Student: The target is a DUF1801 domain-containing protein from Hyphobacterium sp.

Target sequence: MTKTPNTYFAQIEESLAPIALALRETVLRAAPELTEKLAWGFPCYVGKERIFSIIAQSGWVNLQLWYGAALADRFGRIEGTGKSLRHVKIRSLGEVDDGLAEIIKAAIVLDASDPRRVA

Starting nanobody sequence: QVKLQESGGGLVQPGGSLRLSCASSVPDFSDYDIGWYRQAPGKQRELVAGIFYDGTTYYADSVKGRFTISRDDAKNTVFLQMNSLTTEDTAVYYCNAISLRRGVFEEYWGQGTQVTVSS

A model of the two together, with the target as the first chain:
Amino acid sequence: MTKTPNTYFAQIEESLAPIALALRETVLRAAPELTEKLAWGFPCYVGKERIFSIIAQSGWVNLQLWYGAALADRFGRIEGTGKSLRHVKIRSLGEVDDGLAEIIKAAIVLDASDPRRVA
Amino acid sequence: QVKLQESGGGLVQPGGSLRLSCASSVPDFSDYDIGWYRQAPGKQRELVAGIFYDGTTYYADSVKGRFTISRDDAKNTVFLQMNSLTTEDTAVYYCNAISLRRGVFEEYWGQGTQVTVSS
Repeated sequence: MTKTPNTYFAQIEESLAPIALALRETVLRAAPELTEKLAWGFPCYVGKERIFSIIAQSGWVNLQLWYGAALADRFGRIEGTGKSLRHVKIRSLGEVDDGLAEIIKAAIVLDASDPRRVA
Repeated sequence: QVKLQESGGGLVQPGGSLRLSCASSVPDFSDYDIGWYRQAPGKQRELVAGIFYDGTTYYADSVKGRFTISRDDAKNTVFLQMNSLTTEDTAVYYCNAISLRRGVFEEYWGQGTQVTVSS
């Protein structure tokens, strides 16, 4: 079977699927022009650069922010210690909320300003 | 044409170490994210380690603490140091290079190198 974003989401366990699908909808609603592709085995959302990935874990879903280090001081939900890569852990559908939508919008704005050039 | 070439595979006893190399002839190698995948007989290919263009790293849980990925962009080479090997690490290991920029997806695969861990 060919691996696609649709097959990735269809294979997510029942307890996490509502969270993952809500994240997917929120990302694509915020920026419908993003390219959705599998990269490194999970869905990636690409504007000028790789902006997001959605990764189902054991018991939660990560929204990966590939340039999230630039946003971490603005948003307390952003976690991680990587040089550029950060994430937000989503443990329930209620956590896919307006605050998360603000983080997603900020990441899209960051991409528009060419994040490899922004320190 | 071969753009990525793996080396360093071989036969090793449990508890042993190997260092894999991936030599690259892709243009602008420093702009690429590099992944090491493995495929055991009868199993799907899985990402075990990745290194982002800026040096940020990713490890699958099954190898975290045992494997170290690094890159030398001056030599167009990525390394995978594999320590504390077990028979479950037996697989063909593949180097993968990706670039996701401005909606353009570029991807290269190496031909693979065999790692066999046997008692």

Tutor: Every structure and binding effect here is computed, and none is measured.

Student: Is the design with binder Phe52 to Tyr worth pursuing for binding?

Tutor: Yes, it is predicted to bind better. In CDR2, Phe52 rests against target Trp66, while Tyr also reaches target Trp40. Binder Tyr53 and Asp54 gain hydrogen bonds to the target backbone, though Asp54 loses one to target Ser84. The added hydroxyl may help seat the loop. This design becomes the template for further replacements.

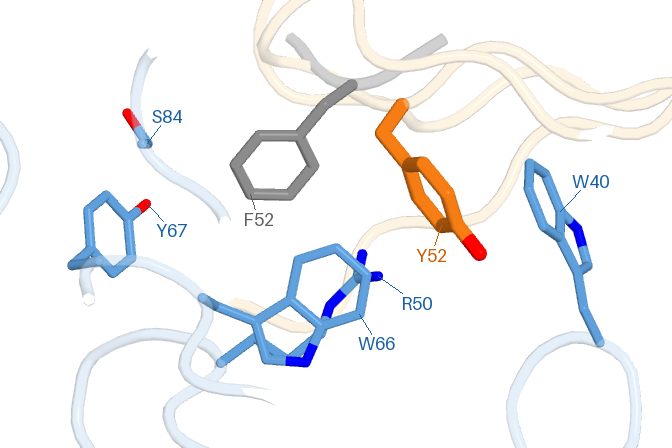
Phe52 to Tyr near target Trp40 and Trp66, with the old side chain gray, the new one orange and target residues blue. Here and below, any dashes link polar atoms that lie close in one sampled model; the text counts only contacts that most of the models share.

Student: Do Ile34 to Val and Tyr52 to Phe strengthen or weaken the complex?

Tutor: They weaken it in the prediction. Binder position 34, in CDR1, only grazes target Trp40 either way. Phe52 touches target Trp40, Trp66 and Leu85, so lost packing is no explanation, but the result fits the earlier preference for Tyr.

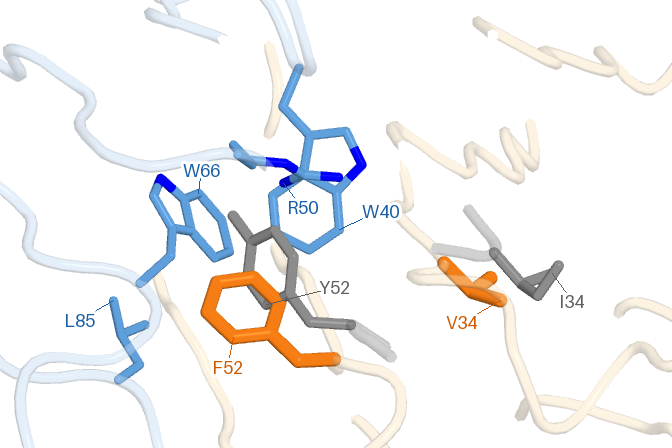
Tyr52 to Phe and Ile34 to Val, with target Trp40, Trp66 and Leu85.

Student: With Gly50 to Ser and Tyr52 to Thr, is the binder stronger or weaker than the template?

Tutor: Far weaker, by prediction. In the template, Gly50 lies at the edge of target Trp40, and Tyr52 meets both that ring and target Trp66. The new design has no reliable placement, so the cost of removing an aromatic ring is only a plausible explanation.

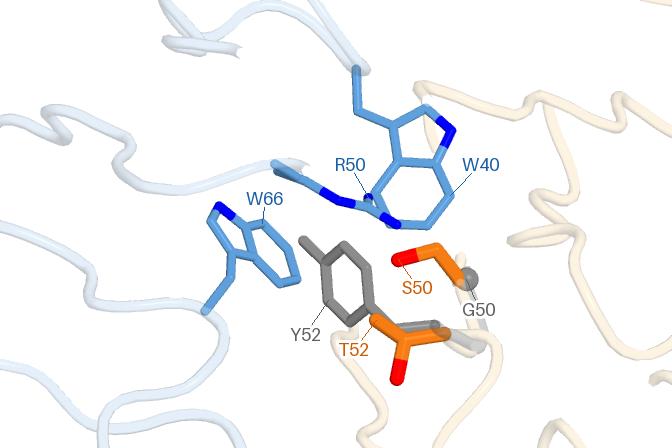
Tyr52 to Thr and Gly50 to Ser, with target Trp40, Arg50 and Trp66.

Student: How would binding shift with Gly50 to Val and Leu100 to Ile?

Tutor: It is expected to strengthen. Binder Val50 packs against target Trp40, which glycine hardly reaches, and the hydrogen bond to that tryptophan passes from binder Asn96 to Asp33. In CDR3, Ile100 keeps target Val46 and Arg50 but loses Cys44. Filling space beside the tryptophan may help, though neither replacement is tested alone. Both enter the template.

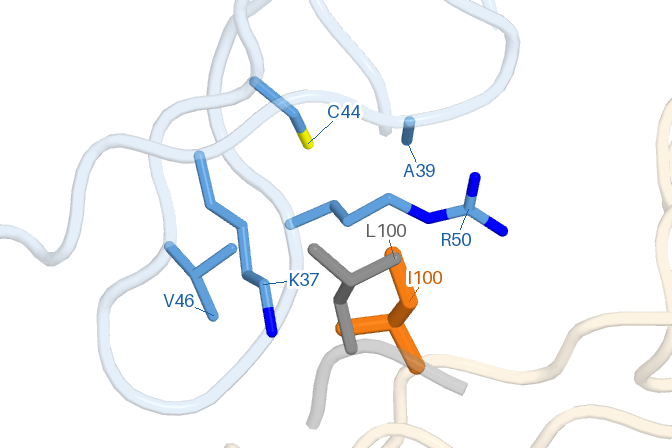
Leu100 to Ile, with target Cys44, Val46 and Arg50.

Student: Would Val50 to Gly and Phe105 to Asp strengthen the binder's grip?

Tutor: No, the predicted grip weakens. In CDR3, Asp105 trades packing against target Lys37 and Val46 for a salt bridge to that lysine, while Gly50 gives up most contact with target Trp40. The charge pair apparently cannot repay the lost nonpolar contact.

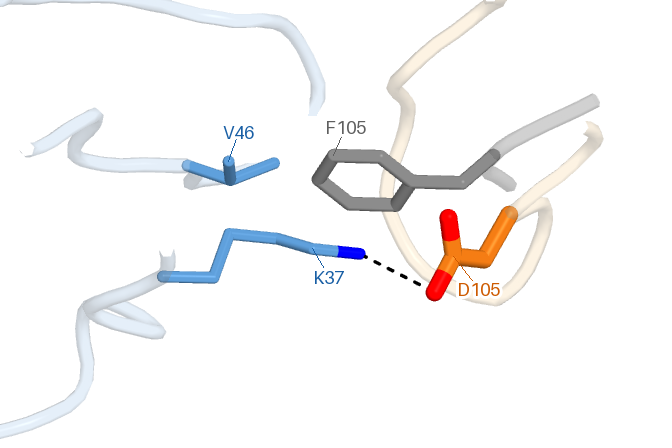
Phe105 to Asp, with target Lys37 and Val46.

Student: Is Ile98 to Asp worth pursuing?

Tutor: No, it is computed to bind worse. Either side chain at this CDR3 position lies against target Trp40, but a carboxylate probably pays for shedding water beside the ring. Binder Tyr53 also exchanges packing with target Arg50 for Ser84.

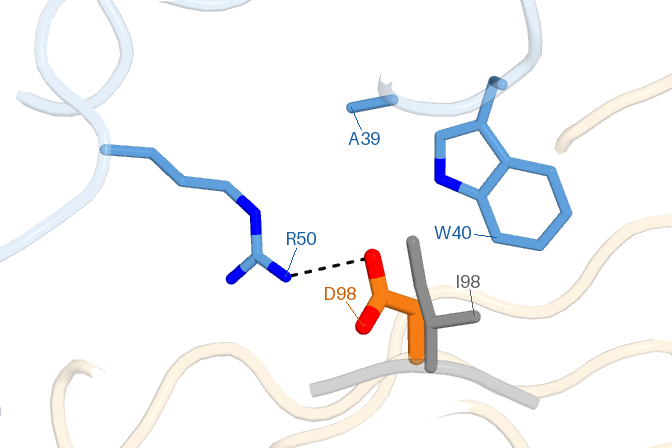
Ile98 to Asp, with target Ala39, Trp40 and Arg50.

Student: Do Gly35 to Tyr and Gly103 to Leu strengthen or weaken the complex?

Tutor: They greatly weaken the modelled complex. In the template, Gly35 brushes target Trp40, and Gly103 forms a backbone hydrogen bond with target Lys48. No dependable arrangement emerges afterward. Crowding is possible, but neither replacement can be singled out.

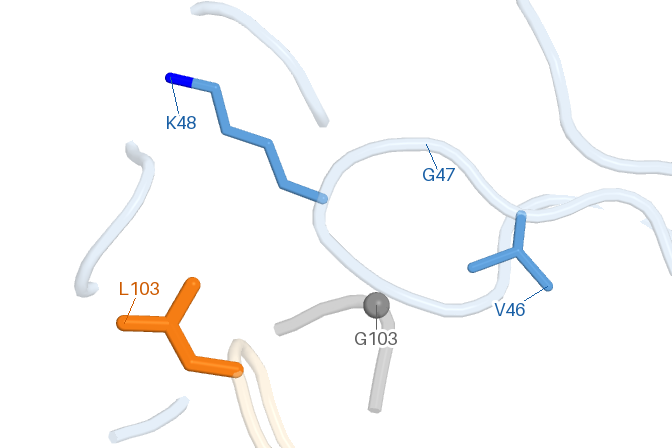
Gly103 to Leu, laid onto the template's pose, with target Val46, Gly47 and Lys48.

Student: Do Val50 to Gly and Phe105 to Ser make a stronger binder or a weaker one?

Tutor: A weaker one, the prediction says. Binder Ser105 hydrogen-bonds to target Lys37 but lacks the ring's packing there and at target Val46. Target Trp40 loses close contact with binder positions 50 and 37, plus its hydrogen bond to binder Asp33. Again, a polar contact seems poor compensation.

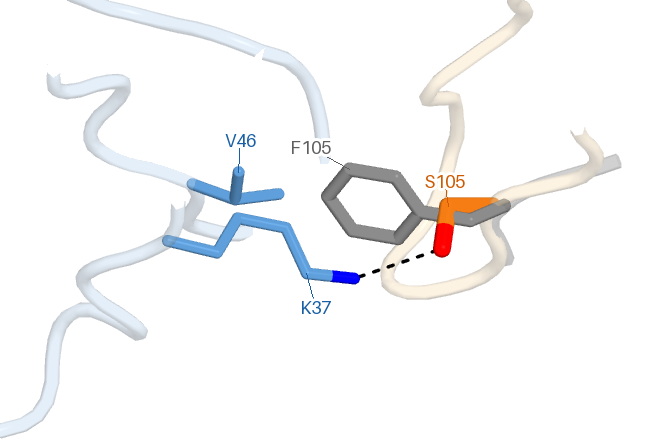
Phe105 to Ser, with target Lys37 and Val46.

Student: How would binding shift with Ile34 to Leu and Val50 to Ile?

Tutor: It is predicted to weaken. Binder Leu34 remains marginal to the interface, and Ile50 still meets target Trp40, but binder Tyr52 loses that contact. The larger residue at 50 may displace its neighbour, or Leu34 may alter the nanobody's own packing.

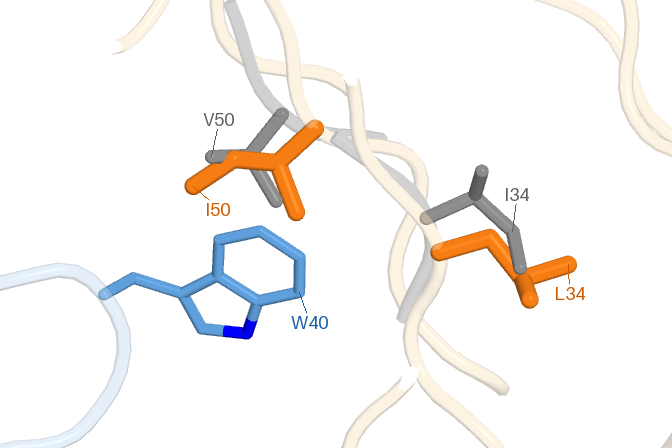
Val50 to Ile and Ile34 to Leu, with target Trp40.

Student: Would Tyr58 to Gln strengthen the grip?

Tutor: No, computed binding stays roughly where it was, and the template keeps Tyr. This CDR2 ring leans on target Phe42, whereas Gln only skims target Phe42 and Ile55. That ring contact therefore seems dispensable.

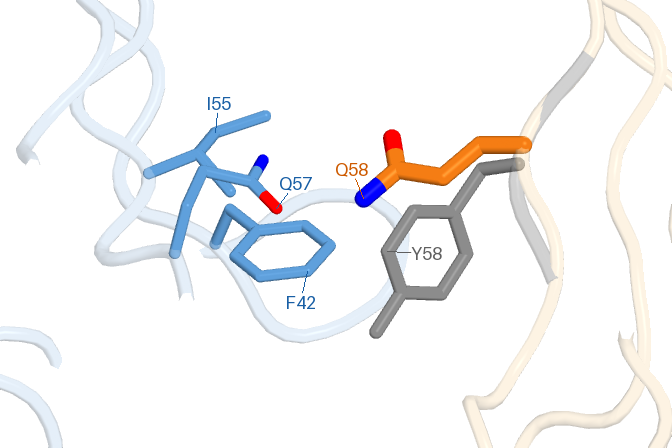
Tyr58 to Gln, with target Phe42, Ile55 and Gln57.

Student: Is the design with Gly35 to Ala and Tyr52 to Lys worth pursuing?

Tutor: No, it is predicted to bind far worse. The template's Tyr52 sits against target Trp40, Trp66 and Leu85, a nonpolar patch that may suit a charged lysine poorly. The new design cannot be placed with confidence, however, and binder Ala35 may contribute.

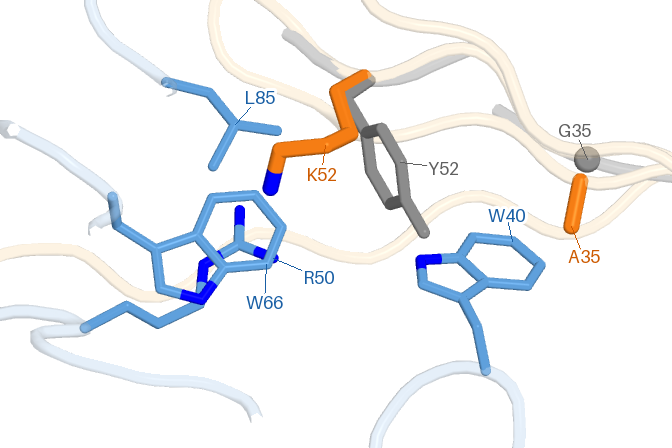
Tyr52 to Lys and Gly35 to Ala, laid onto the template's pose, with target Trp40, Trp66 and Leu85.

Student: Do Ile34 to Val and Tyr58 to Ile strengthen or weaken the complex?

Tutor: They are computed to weaken it. Binder Val34 still only grazes target Trp40, while Ile58 loses target Phe42 and finds no steady partner. The salt bridge from binder Arg101 to target Glu49 also disappears. Either replacement could be responsible.

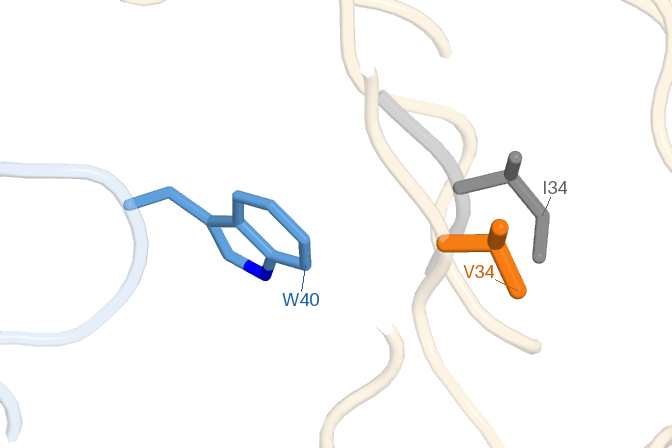
Ile34 to Val, with target Trp40.

Student: Does Tyr58 to Ile alone give a stronger or weaker binder than the template?

Tutor: A weaker one, as modelled. Contact with target Phe42 vanishes, but Gln gives up most of that harmlessly, so contacts explain little. Perhaps this binder position tolerates a branched, wholly nonpolar side chain poorly.

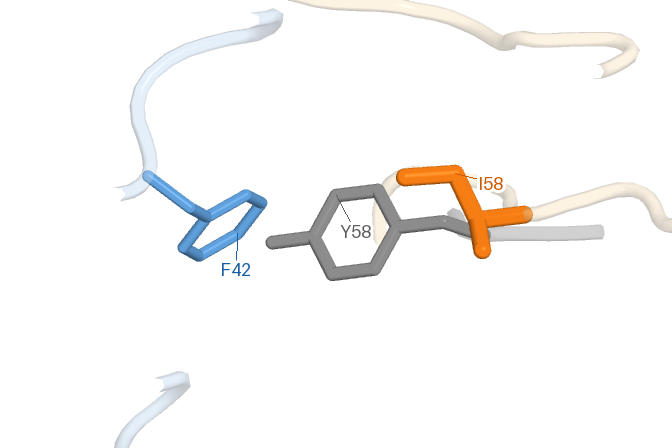
Tyr58 to Ile, with target Phe42.

Student: How would binding shift with Gly35 to Ala and Tyr58 to Val?

Tutor: It is expected to weaken. Neither new residue holds a target contact, and target Trp40 loses its hydrogen bond to binder Asp33 and its packing with binder Tyr37 and Asn96. Even a methyl at 35 may disturb that pocket, while Val58 may share isoleucine's drawback.

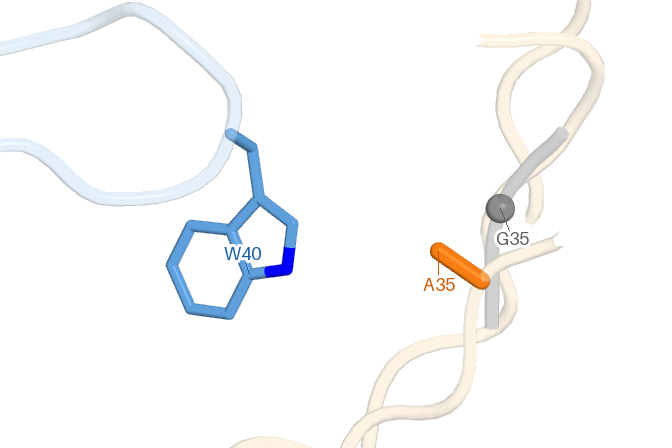
Gly35 to Ala, with target Trp40.

Student: Would Val50 to Ile and Thr56 to Ile strengthen the grip?

Tutor: No, the modelled grip weakens. In CDR2, Ile56 keeps target Leu85 and adds Gly82, but binder Asp54 loses a hydrogen bond to the backbone of target Ser84. Binder Ile50 touches target Trp40 while binder Tyr52 again loses it, suggesting that isoleucine is too bulky at 50.

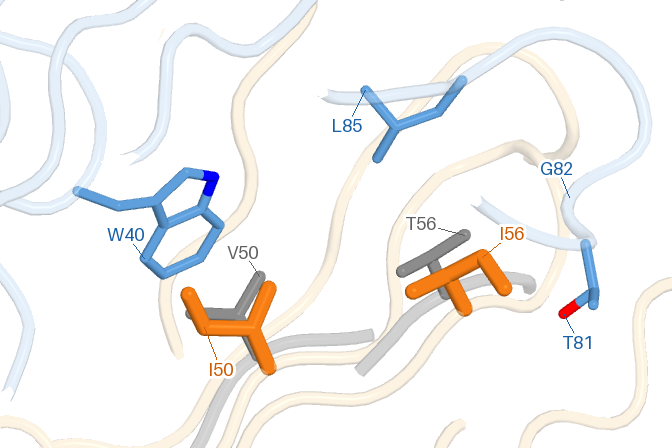
Thr56 to Ile and Val50 to Ile, with target Trp40, Gly82 and Leu85.

Student: Is the design with Tyr53 to Phe and Gly103 to Arg worth pursuing?

Tutor: Yes, predicted binding improves. Binder Phe53 gives up hydrogen bonds to target Trp66 and Ser84 but packs against target Arg50, Trp66, Tyr67 and Ser84. Binder Arg103 keeps the backbone bond to target Lys48 and adds packing there and at target Gly47. Broader contact may outweigh the lost bonds, though the credit cannot be divided. Both join the template.

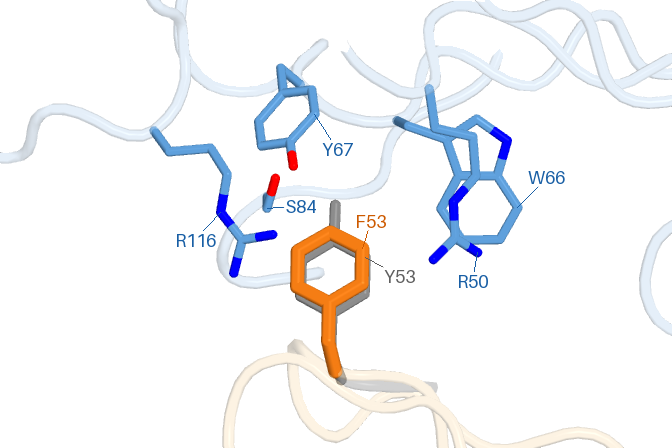
Tyr53 to Phe, with target Arg50, Trp66, Tyr67 and Ser84.

Student: Do Asn96 to Val and Phe105 to Tyr strengthen or weaken the complex?

Tutor: They strengthen it in the prediction, and the template takes both. In CDR3, Val96 still meets target Trp40 and Tyr105 still meets target Lys37, while binder Tyr52 loses Trp40, so contacts alone do not explain the gain. Valine may suit the tryptophan's nonpolar surface better than an amide does, and tyrosine preserves a ring beside the lysine.

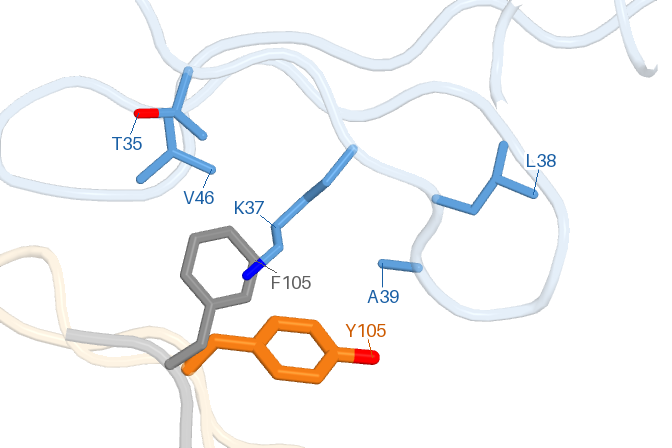
Phe105 to Tyr, with target Lys37, Ala39 and Val46.

Student: Do Asp33 to Pro and Tyr105 to Thr make a stronger binder or a weaker one?

Tutor: A far weaker one, by prediction. In CDR1, Pro33 touches target Trp40 and Trp66 but cannot supply aspartate's hydrogen bond to Trp40 or its salt bridge to target Arg50. Binder Thr105 swaps packing against target Lys37 for a hydrogen bond. The nanobody shifts, and its Phe53 leaves target Arg50, Trp66 and Tyr67. New contacts from binder Tyr52 and Asp54 apparently fail to compensate.

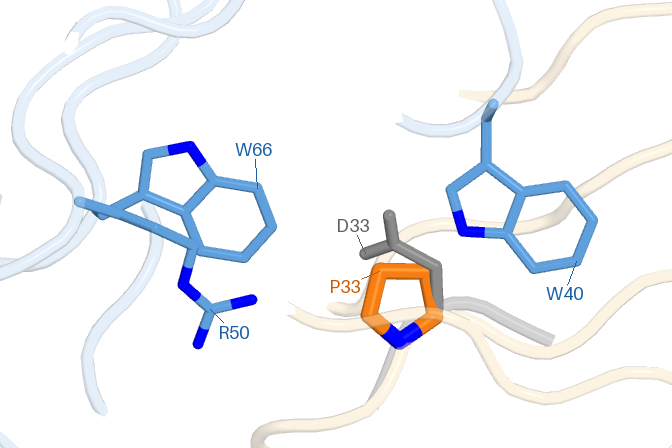
Asp33 to Pro, with the old binder laid onto the new pose, near target Trp40, Arg50 and Trp66.

Student: Which design is best overall?

Tutor: The one carrying Gly50 to Val, Phe52 to Tyr, Tyr53 to Phe, Asn96 to Val, Leu100 to Ile, Gly103 to Arg and Phe105 to Tyr. It is predicted to bind far better than the starting nanobody, with a confidently modelled interface.

Final sequence: QVKLQESGGGLVQPGGSLRLSCASSVPDFSDYDIGWYRQAPGKQRELVAVIYFDGTTYYADSVKGRFTISRDDAKNTVFLQMNSLTTEDTAVYYCVAISIRRRVYEEYWGQGTQVTVSS

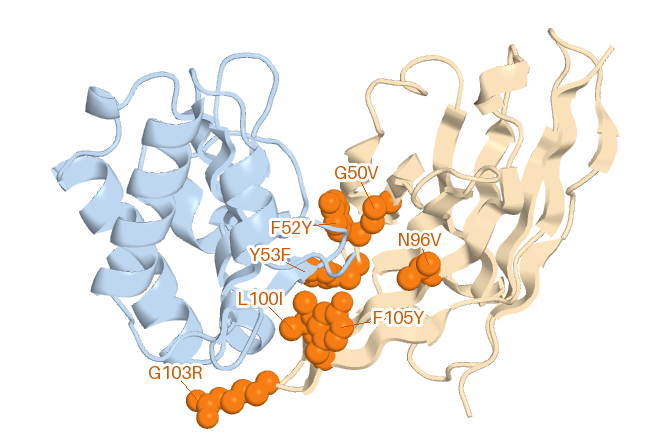
The final complex, with the target pale blue, the binder pale orange and side chains that differ from the start as orange spheres.

Student: What does this target want from a binder?

Tutor: The predictions favor a largely nonpolar pocket around target Trp40, lined by binder Tyr37, Leu47, Val50, Val96 and Ile98, with glycine kept at 35. Binder Asp33 supplies the polar part, hydrogen-bonding to that tryptophan and pairing with target Arg50.

They also favor aromatic rings at binder 52 and 53 against target Trp66, and at binder 105 against target Lys37. Around these, binder Asp54 bonds to the target backbone from Lys83 to Leu85, binder Ile100 covers target Val46, and the CDR3 backbone pairs with that of target Lys48.

The designs predicted to fare worse shrink or enlarge binder Val50, add bulk at 35, alter Ile34, put Asp at 98 or Ile or Val at 58, or remove Asp33 or the rings at 52 and 105. Most of those replacements come in pairs, so the firmest predicted preferences are Tyr over Phe at 52, Ile over Asp at 98, and Tyr or Gln over Ile at 58.